Mutational analysis of a nanobody against a DJ-1/PfpI domain protein

The target is a DJ-1/PfpI domain-containing protein from Bacillales. Its site is formed by several loops and the neighbouring helices, and it mixes hydrophobic side chains with charged residues and accessible backbone groups.

Target sequence: MKKTAVLIYPQYSEYELSVALSILMQGEKPVITIGLNNLPIRGESGLTCLTDTTIDEVNLEEIDSLLLTGCMDILALEGKKEIFEFISRIESKATVIGSISSSPYLLANAGLLNGKKYTIGMTEENREKSGVFEKENYSEELVVQDGKLITARGRGFIRFGVCFGKALNLKFDENWYKE

Starting nanobody (VHH) sequence: QVQLQESGGGLVQAGGSLRLSCAASGRTFTNLIMGWYRQAPGKEREFVATISSSGYTIYADSVKGRFTISRDNAKNTVYLQMNSLKPEDTAVYYCAAFKFDGGSGWPRDPDGYDYWGQGTQVTVSS

A model of the two together, with the target as the first chain:
């Protein structure tokens, strides 16, 4: 079974991954964490990750899905063309892409949201100022799926994980995440 | 509900230093991202620096290496140490903050900030 790639960058949002990772474990879906470099990466809540590999070293033939989280300063990634090249290469191989909170901004900049319904943790003012979003395709839903793309608001992280696991046809008990 | 009070502005010669302070008041502000913007006459507000509650810092390229942002979480006070000041650093400096919830990390955009101080003038003479 091919792996789900989790791209990790500075100040990544740990809680946004929590349910998705738990569901991947229940479904016996292998995970590979990928950094921009080999250095330890501290998340927004203080969990430091040493990733399994880097964007330069990973074997894309092992990967069939992608998870992207928000982070404190998503615009710091905008000038790093290697991240967008990497996202585009995974997109061509991925059957499912999950992007939560501020991270759909990365998909928009890579041109992957053109003609797609989406949501993002971003105000209307900031979406308009960015110039990379199609106003008519924005949805206020917590989780939006359009084909292989799943986008979500940060507070929708449970539904996001469930939607991601279902899109991968994984076996898991979603009632475990309900209160 | 959060009030921000800047202090420490003034007149300084080029090459000099100043330290700005911004105190946040209110008993419910525990996860604020705090930072500094500046506005020169006839220009738009410009991002200067931001610091998270955990101490992660972000700087504008124009000030990186010269300015240092820090905070004292016990006092909910943020500081901006400004070294090697230049005449182009002359501006009104505004303290700003927003409540971080993991979903709205746009510290470089002034429209992303919920709270603003009144500003303090910094003038760098040549």
């Amino acid at each position: 079974m091919k792996k789900t790639a989790v791209l990790i960058y500075p100040q990544y949002s740990e809680y946004e991954l929590s349910v998705a990772l738990s569901i991947l474990m229940q479904g016996e879906k292998p995970v590979i964490t990928i950094g921009l470099n080999n250095l330890p990466i501290r998340g927004e809540s203080g969990l430091t990750c040493l990733t399994d590999t880097t964007i330069d070293e990973v074997n894309l033939e092992e990967i069939d899905s992608l998870l992207l989280t928000g982070c404190m300063d998503i615009l710091a990634l905008e000038g790093k063309k290697e991240i967008f090249e990497f996202i585009s290469r995974i997109e061509s191989k991925a059957t499912v892409i999950g992007s939560i909170s501020s991270s759909p901004y990365l998909l928009a900049n890579a041109g992957l949201l053109n003609g797609k319904k989406y949501t993002i943790g971003m105000t209307e003012e900031n979406r308009e100022k960015s110039g990379v979003f199609e106003k008519e395709n924005y949805s206020e839903e917590l989780v939006v799926q359009d084909g292989k793309l799943i986008t979500a608001r940060g507070r929708g992280f449970i539904r996001f994980g469930v939607c991601f696991g279902k899109a991968l046809n994984l076996k898991f008990d979603e009632n475990w995440y309900k209160e | 509900q959060v009030q921000l009070q800047e202090s420490g502005g003034g007149l300084v010669q080029a090459g000099g230093s100043l330290r700005l302070s911004c105190a946040a008041s209110g008993r419910t502000f525990t996860n604020l991202i705090m930072g500094w913007y500046r506005q020169a006459p006839g220009k738009e507000r410009e991002f200067v620096a931001t610091i998270s509650s955990s101490g992660y810092t972000i700087y504008a390229d124009s000030v990186k290496g010269r300015f240092t942002i820090s905070r004292d979480n016990a006092k909910n006070t943020v500081y901006l140490q400004m070294n090697s000041l230049k005449p182009e650093d002359t501006a009104v400096y505004y303290c700003a903050a927003f409540k971080f919830d993991g979903g709205s990390g746009w510290p470089r955009d002034p429209d992303g900030y919920d709270y603003w101080g009144q500003g303090t003038q910094v003038t760098v003479s040549s």

Residues are numbered sequentially along each chain, without an antibody numbering scheme. Every structure and binding outcome described here is computed rather than measured.

In the starting model, target M72 is surrounded by binder I33 from CDR1, S52, Y56 and I58 from CDR2, and F100 from CDR3. Further along CDR3, W106 lies against a hydrophobic patch, R108 pairs with target D73, and D109 and D111 pair with target K129. Each mutant is made from and compared with the running best, initially this starting design. All mutations are in the binder.

1. R108H, in CDR3, is predicted to be damaging. The arginine lies against target D73 and L75 and forms a salt bridge with D73, whereas the mutant cannot be placed reliably on the target. Histidine is shorter and mostly neutral, so it probably cannot maintain the charge pair. R108 stays.

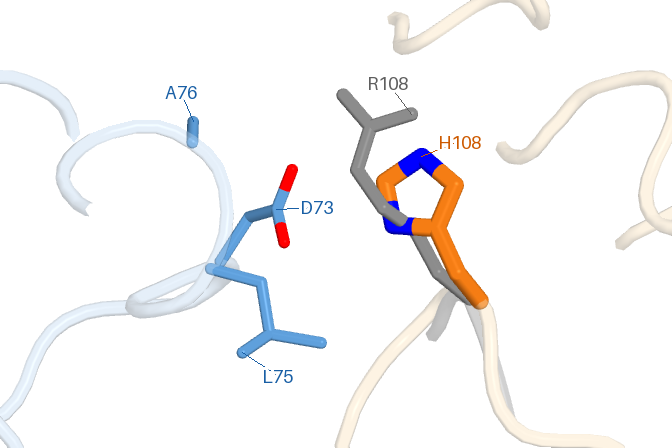
R108H is overlaid on the earlier pose near target D73, L75 and A76, with the old side chain gray, the new one orange and target residues blue. Dashes in these pictures mark polar contacts in a single prediction; a bond that most other predictions lack is treated as absent in the text.

2. I33V/D111R is predicted to boost binding and becomes the running best. In CDR1, valine keeps the isoleucine's contact with target M72. In CDR3, the aspartate pairs with target K129 but sits near the like-charged E125, while arginine rests against both, now with K129 as the like charge. Binder S104 also gains a hydrogen bond to the target G121 backbone. Relief of repulsion from E125 may contribute, but the two mutations are not separated.

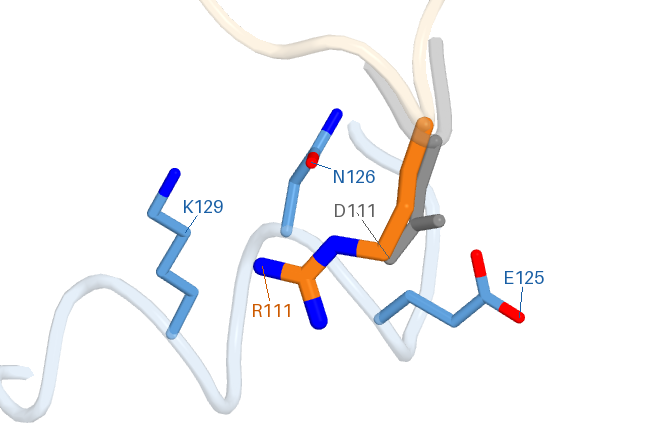
D111R is shown with target E125, N126 and K129.

3. F100Y, in CDR3, is predicted to be advantageous and is carried forward. Tyrosine preserves the ring's contacts with target E44 and M72 and adds hydrogen bonds to E44 and the M72 backbone. The added hydroxyl probably accounts for the gain by engaging polar groups beside an existing contact.

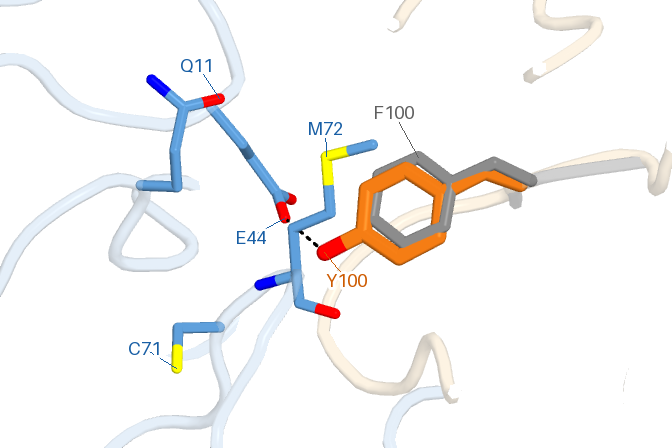
F100Y is shown with target Q11, E44, C71 and M72.

4. G103Y/P107H is predicted to diminish binding sharply and is dropped. In the running best, the backbone of CDR3 residue G103 hydrogen-bonds to target E44, C71, S101 and S102, and binder P107 rests on target D73. The mutant yields no dependable model of the complex. A tyrosine may obstruct the close approach that glycine allows, although the histidine could also be responsible.

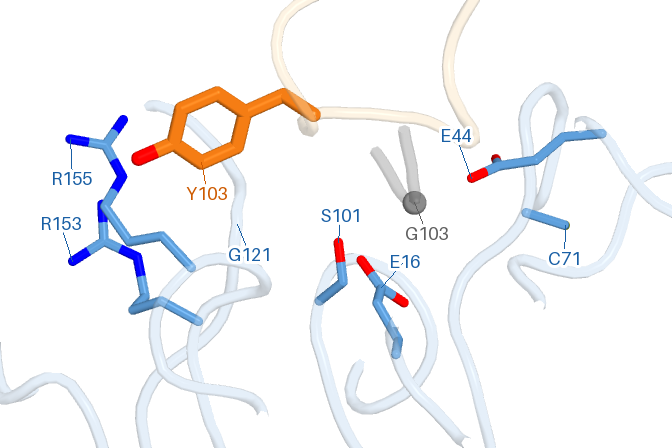
G103Y is overlaid on the earlier pose among target E16, E44, C71, S101, G121, R153 and R155.

5. G105L/D109H, also in CDR3, is predicted to be severely damaging, leaving the running best unchanged. G105 only grazes target C71 and M72, and D109 forms a salt bridge with target K129. The mutant's placement is too uncertain to assign new contacts. Added bulk in the loop and loss of the charge pair are both plausible causes.

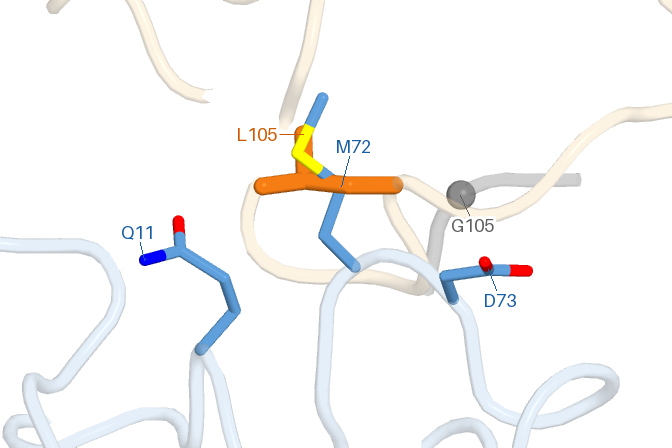
G105L is overlaid on the earlier pose beside target Q11, M72 and D73.

6. G103M/S104I is predicted to diminish binding greatly and is not kept. The glycine's hydrogen bonds give way to a methionine contact with target G121. The serine's hydrogen bonds to target S101 and G121 give way to isoleucine contacts with C71 and M72. Binder Y100 and W106 also lose their bonds to the target backbone, suggesting that hydrophobic contact is a poor substitute for this polar network.

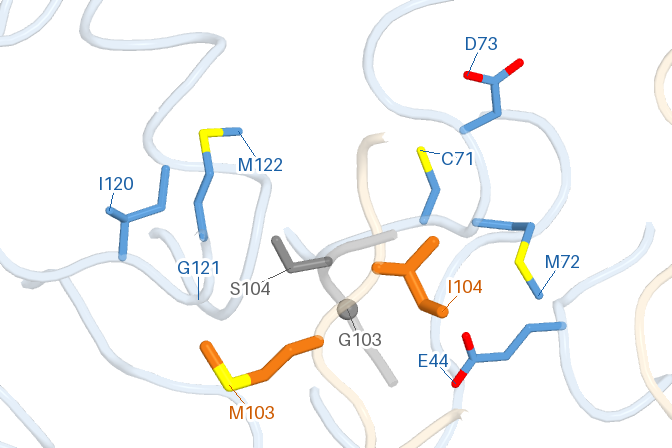
G103M/S104I is shown near target E44, C71, M72 and G121, with the old binder overlaid on the new pose.

7. W106V/R111Y is predicted to be tolerated, with no clear gain, so the running best stands. The tryptophan touches target I74, L75, Y105 and M122 and bonds to the G121 backbone, whereas valine reaches only L75 and N126. Tyrosine stays against target E125 and K129 but lacks the E125 salt bridge and N126 hydrogen bond that R111 makes in the running best. The contacts do not explain why these losses cost so little.

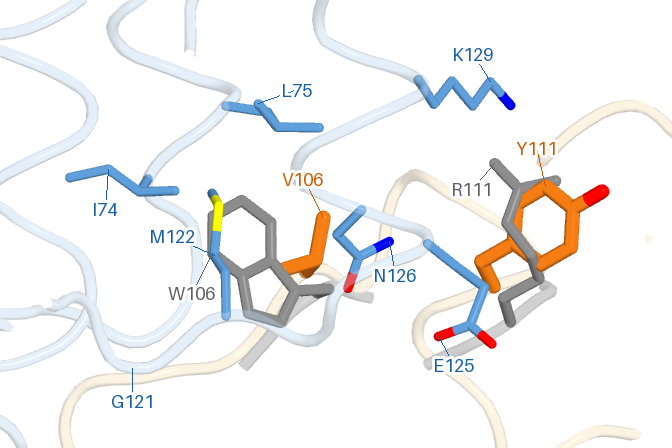
W106V/R111Y is shown with target I74, L75, G121, M122, E125, N126 and K129.

8. S52R/P107A is predicted to be strongly damaging and is discarded. In CDR2, arginine retains the serine's contact with target M72 and adds a hydrogen bond to the E44 backbone. Alanine meets target M72 in place of the proline's partner, D73, and binder S104 loses its hold on target S101, S102 and G121. Removing the rigid proline may reshape CDR3, though the bulky arginine could also displace it.

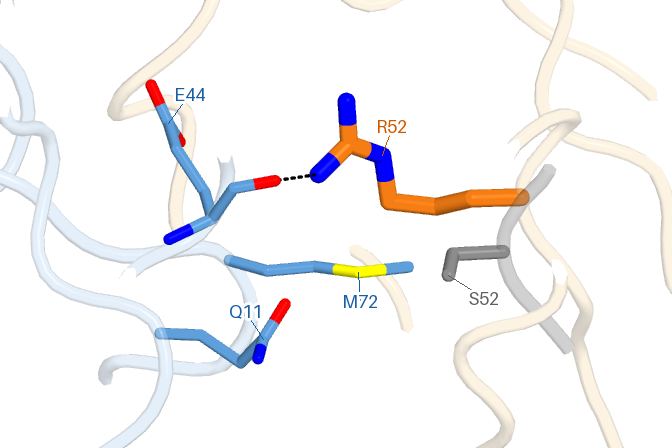
S52R is shown with target Q11, E44 and M72.

9. S54T, in CDR2, is predicted to leave binding essentially unchanged and is not adopted. Serine and threonine both make only glancing contact with target E44, while binder R108 picks up a contact with target L75. The position appears peripheral enough to accept an extra methyl group.

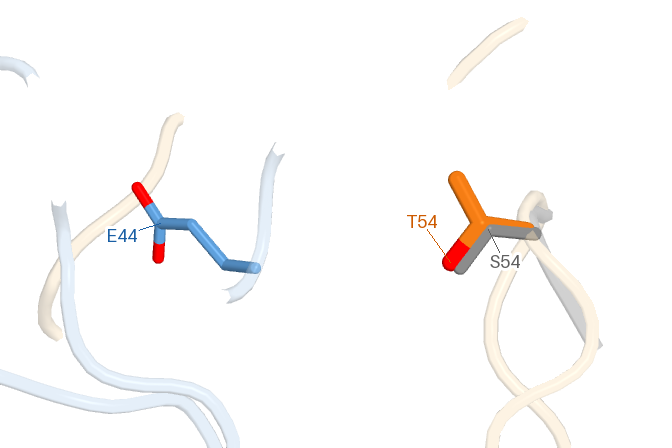
S54T is shown beside target E44.

10. P107V/R111G is predicted to diminish binding, and neither mutation is retained. Valine keeps the contact with target D73 and adds M72, but glycine gives up the arginine's interactions with target E125, N126 and K129. Backbone bonding also shifts: binder G105 engages target C71 and I74, while binder G103 and S104 release C71 and S101, respectively. Either the lost side chain or the rearranged loop could explain the decline.

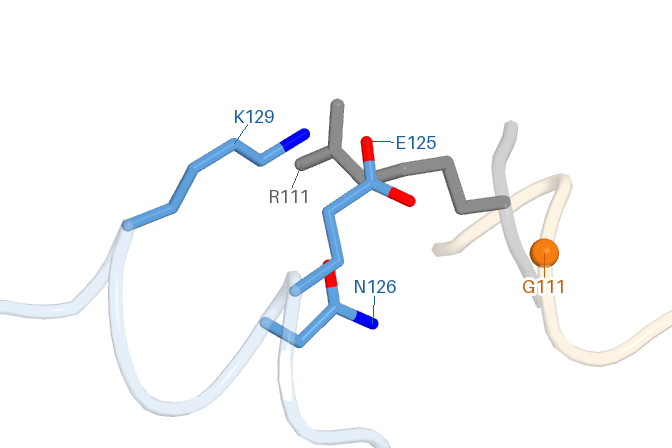
R111G is shown with target E125, N126 and K129.

11. Y100N/G103Q is predicted to be highly damaging and is set aside. Asparagine scarcely reaches the tyrosine's partners, target E44 and M72. Glutamine brushes target G121, M122 and R153 without the glycine's hydrogen bonds, and binder S104 loses its bonds too. A new bond from binder S54 to the target E44 backbone apparently cannot compensate.

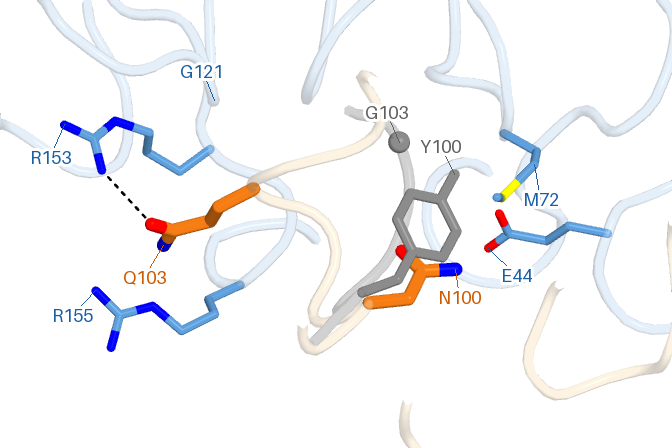
Y100N/G103Q is shown with target E44, M72, G121, R153 and R155, with the old binder overlaid on the new pose.

12. D101W/G103Y is predicted to be damaging, so the running best holds. In CDR3, D101 lightly touches target Y15, and its replacement finds no stable partner. The pose shifts, and the tyrosine trades the glycine's network for contacts with target Y15 and G154, including a bond to the G154 backbone. These and a new bond from binder W106 to target D73 may explain why the loss is milder than in mutant 4, although the accompanying mutation also differs.

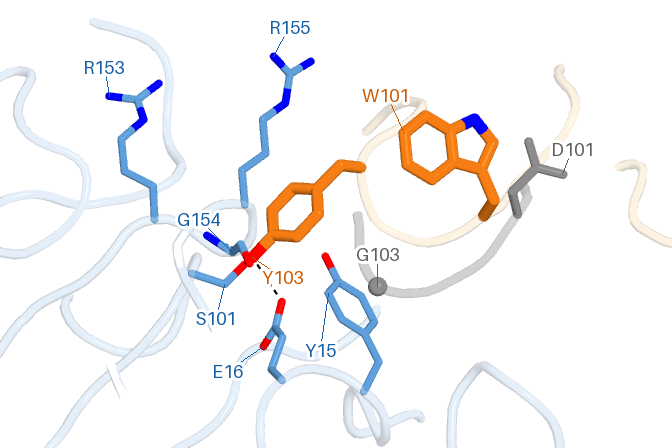
D101W/G103Y is shown near target Y15, E16, S101 and G154, with the old binder overlaid on the new pose.

13. P107I/R111G is predicted to diminish binding steeply and is rejected. Isoleucine contacts target M72 instead of D73, and glycine again leaves target E125, N126 and K129 without the arginine. Binder Y100 and G103 lose backbone partners at target M72 and C71, respectively. Only position 107 differs from mutant 10, so isoleucine fares worse than valine in this background, perhaps because its extra bulk moves it off D73.

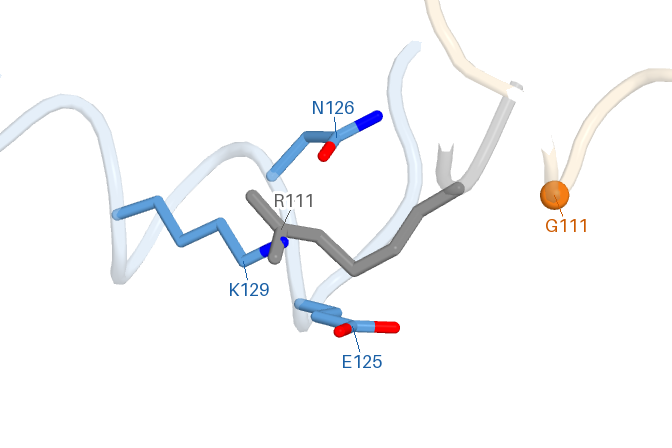
R111G is shown beside target E125, N126 and K129.

14. G105W is predicted to be severely damaging, and the glycine stays. Tryptophan turns a marginal contact with target M72 into a fuller one, but binder Y100 loses its hold on M72 and binder G103 loses its bond to target E44. New hydrogen bonds from binder S104 and D109 do not offset this. The large ring probably competes with Y100 for the methionine and disturbs the loop.

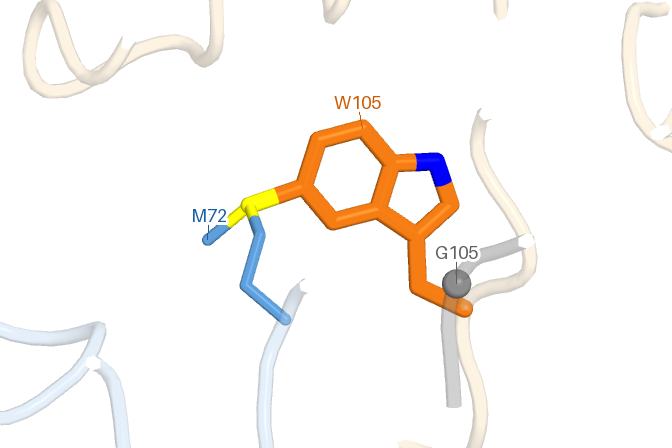
G105W is shown with target M72.

15. G105N/P107L is predicted to diminish binding greatly and is not carried forward. Asparagine, like glycine, hardly engages target M72, while leucine meets M72 and abandons the proline's contact with D73. Hydrogen bonds to the target backbone disappear from binder Y100 (to M72) and G103 (to C71 and S102). This pattern suggests that the glycine, the proline or both help position the rest of CDR3.

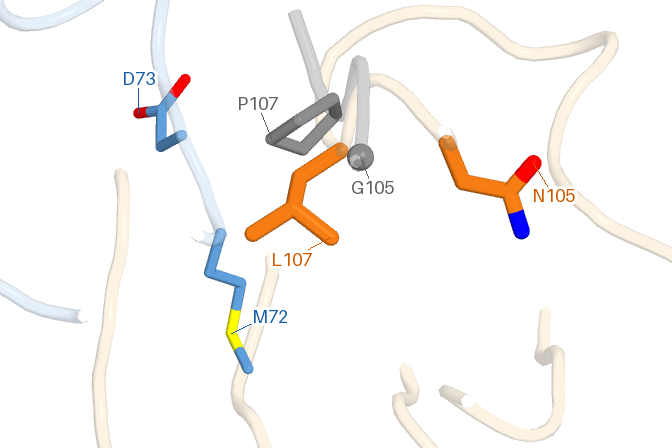
G105N/P107L is shown with target M72 and D73.

16. D109Q/R111Q is predicted to be advantageous and becomes the running best. Q109 exchanges the salt bridge to target K129 for contacts with target L75 and N126, including a hydrogen bond to N126. Q111 remains against target E125 and K129, with a hydrogen bond to E125 in place of the salt bridge and no positive charge beside K129. Neutral amides may suit this helix because they can bond without repelling either of its opposite charges, though neither mutation is tested alone.

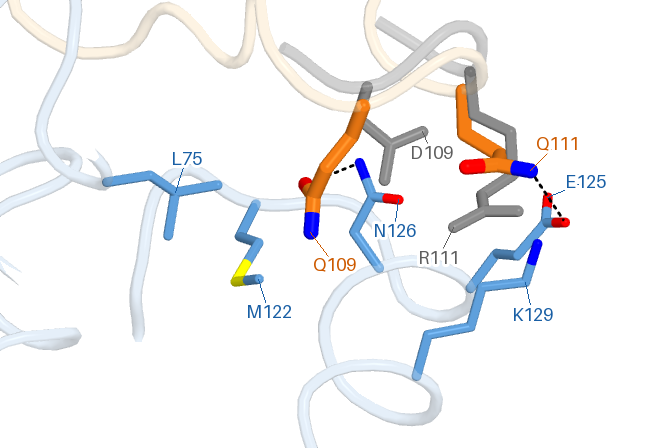
D109Q/R111Q is shown with target L75, M122, E125, N126 and K129.

17. Y56W/W106L is predicted to be strongly damaging and is dropped. In CDR2, Y56 lies against target Q11, while W106 covers target I74, L75, S102, Y105 and M122 and bonds to the G121 backbone. No reliable pose emerges for the mutant. Because valine at 106 is tolerated in mutant 7, the loss cannot simply be assigned to removal of that tryptophan.

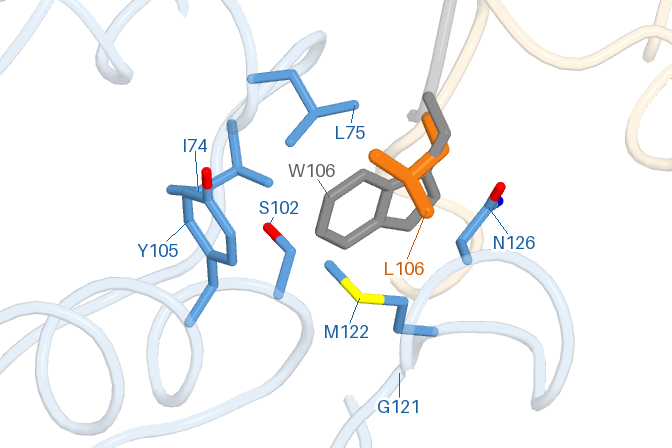
W106L is shown with target I74, L75, S102, Y105, G121, M122 and N126.

18. S104F/Q111K is predicted to diminish binding sharply, leaving the running best in place. The serine fits against target S101, S102 and G121, and the glutamine bonds to target E125. How the mutant would sit is unresolved. Phenylalanine may be too large for the serine's niche. Lysine returns a positive charge near target K129, but the earlier accommodation of arginine there argues against charge as the sole cause.

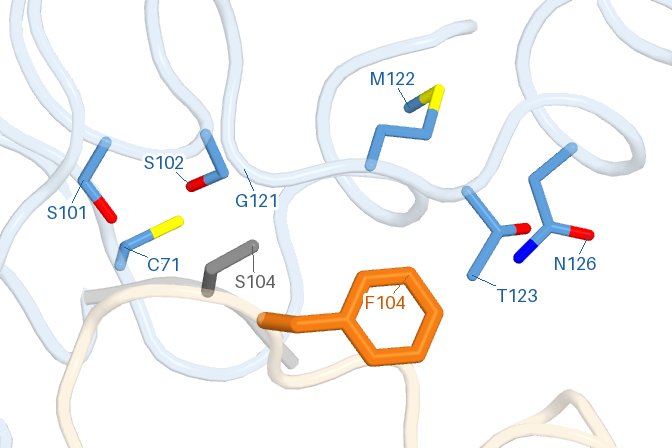
S104F is shown with target C71, S101, S102, G121, M122, T123 and N126.

The best design overall is mutant 16, which carries I33V/F100Y/D109Q/D111Q relative to the start. It is predicted to bind far better than the starting design, and its interface is modelled with confidence.

Final sequence: QVQLQESGGGLVQAGGSLRLSCAASGRTFTNLVMGWYRQAPGKEREFVATISSSGYTIYADSVKGRFTISRDNAKNTVYLQMNSLKPEDTAVYYCAAFKYDGGSGWPRQPQGYDYWGQGTQVTVSS

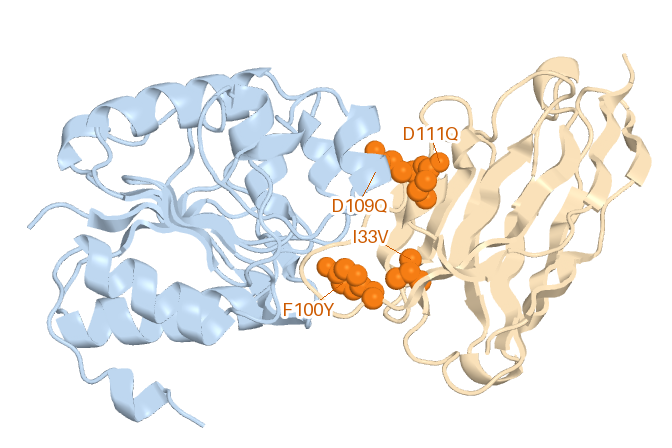
The final complex is shown with the target pale blue, the binder pale orange and the side chains that differ from the start as orange spheres.

The predictions favor an interface carried by CDR3, supported by binder V33, Y56 and I58 against target M72, Q11 and D73, respectively. Binder position 100 does best with tyrosine, which offers both a ring and a hydroxyl to target E44 and M72. Small residues at binder 103 to 105 (glycine, serine, glycine), together with proline at 107, appear to preserve the loop's hydrogen bonds to the target. Arginine is favored at 108 opposite target D73, and glutamines at 109 and 111 are favored as a pair against target E125, N126 and K129. Binder W106 covers the hydrophobic patch, although valine is tolerated there alongside R111Y.

The predictions argue against enlarging binder residues 103 to 105, replacing P107, giving up the R108 salt bridge or removing the side chain at 111, though much of this evidence comes from paired mutations. Added hydrophobic contact is generally not expected to help when it costs the hydrogen bonds that seat CDR3.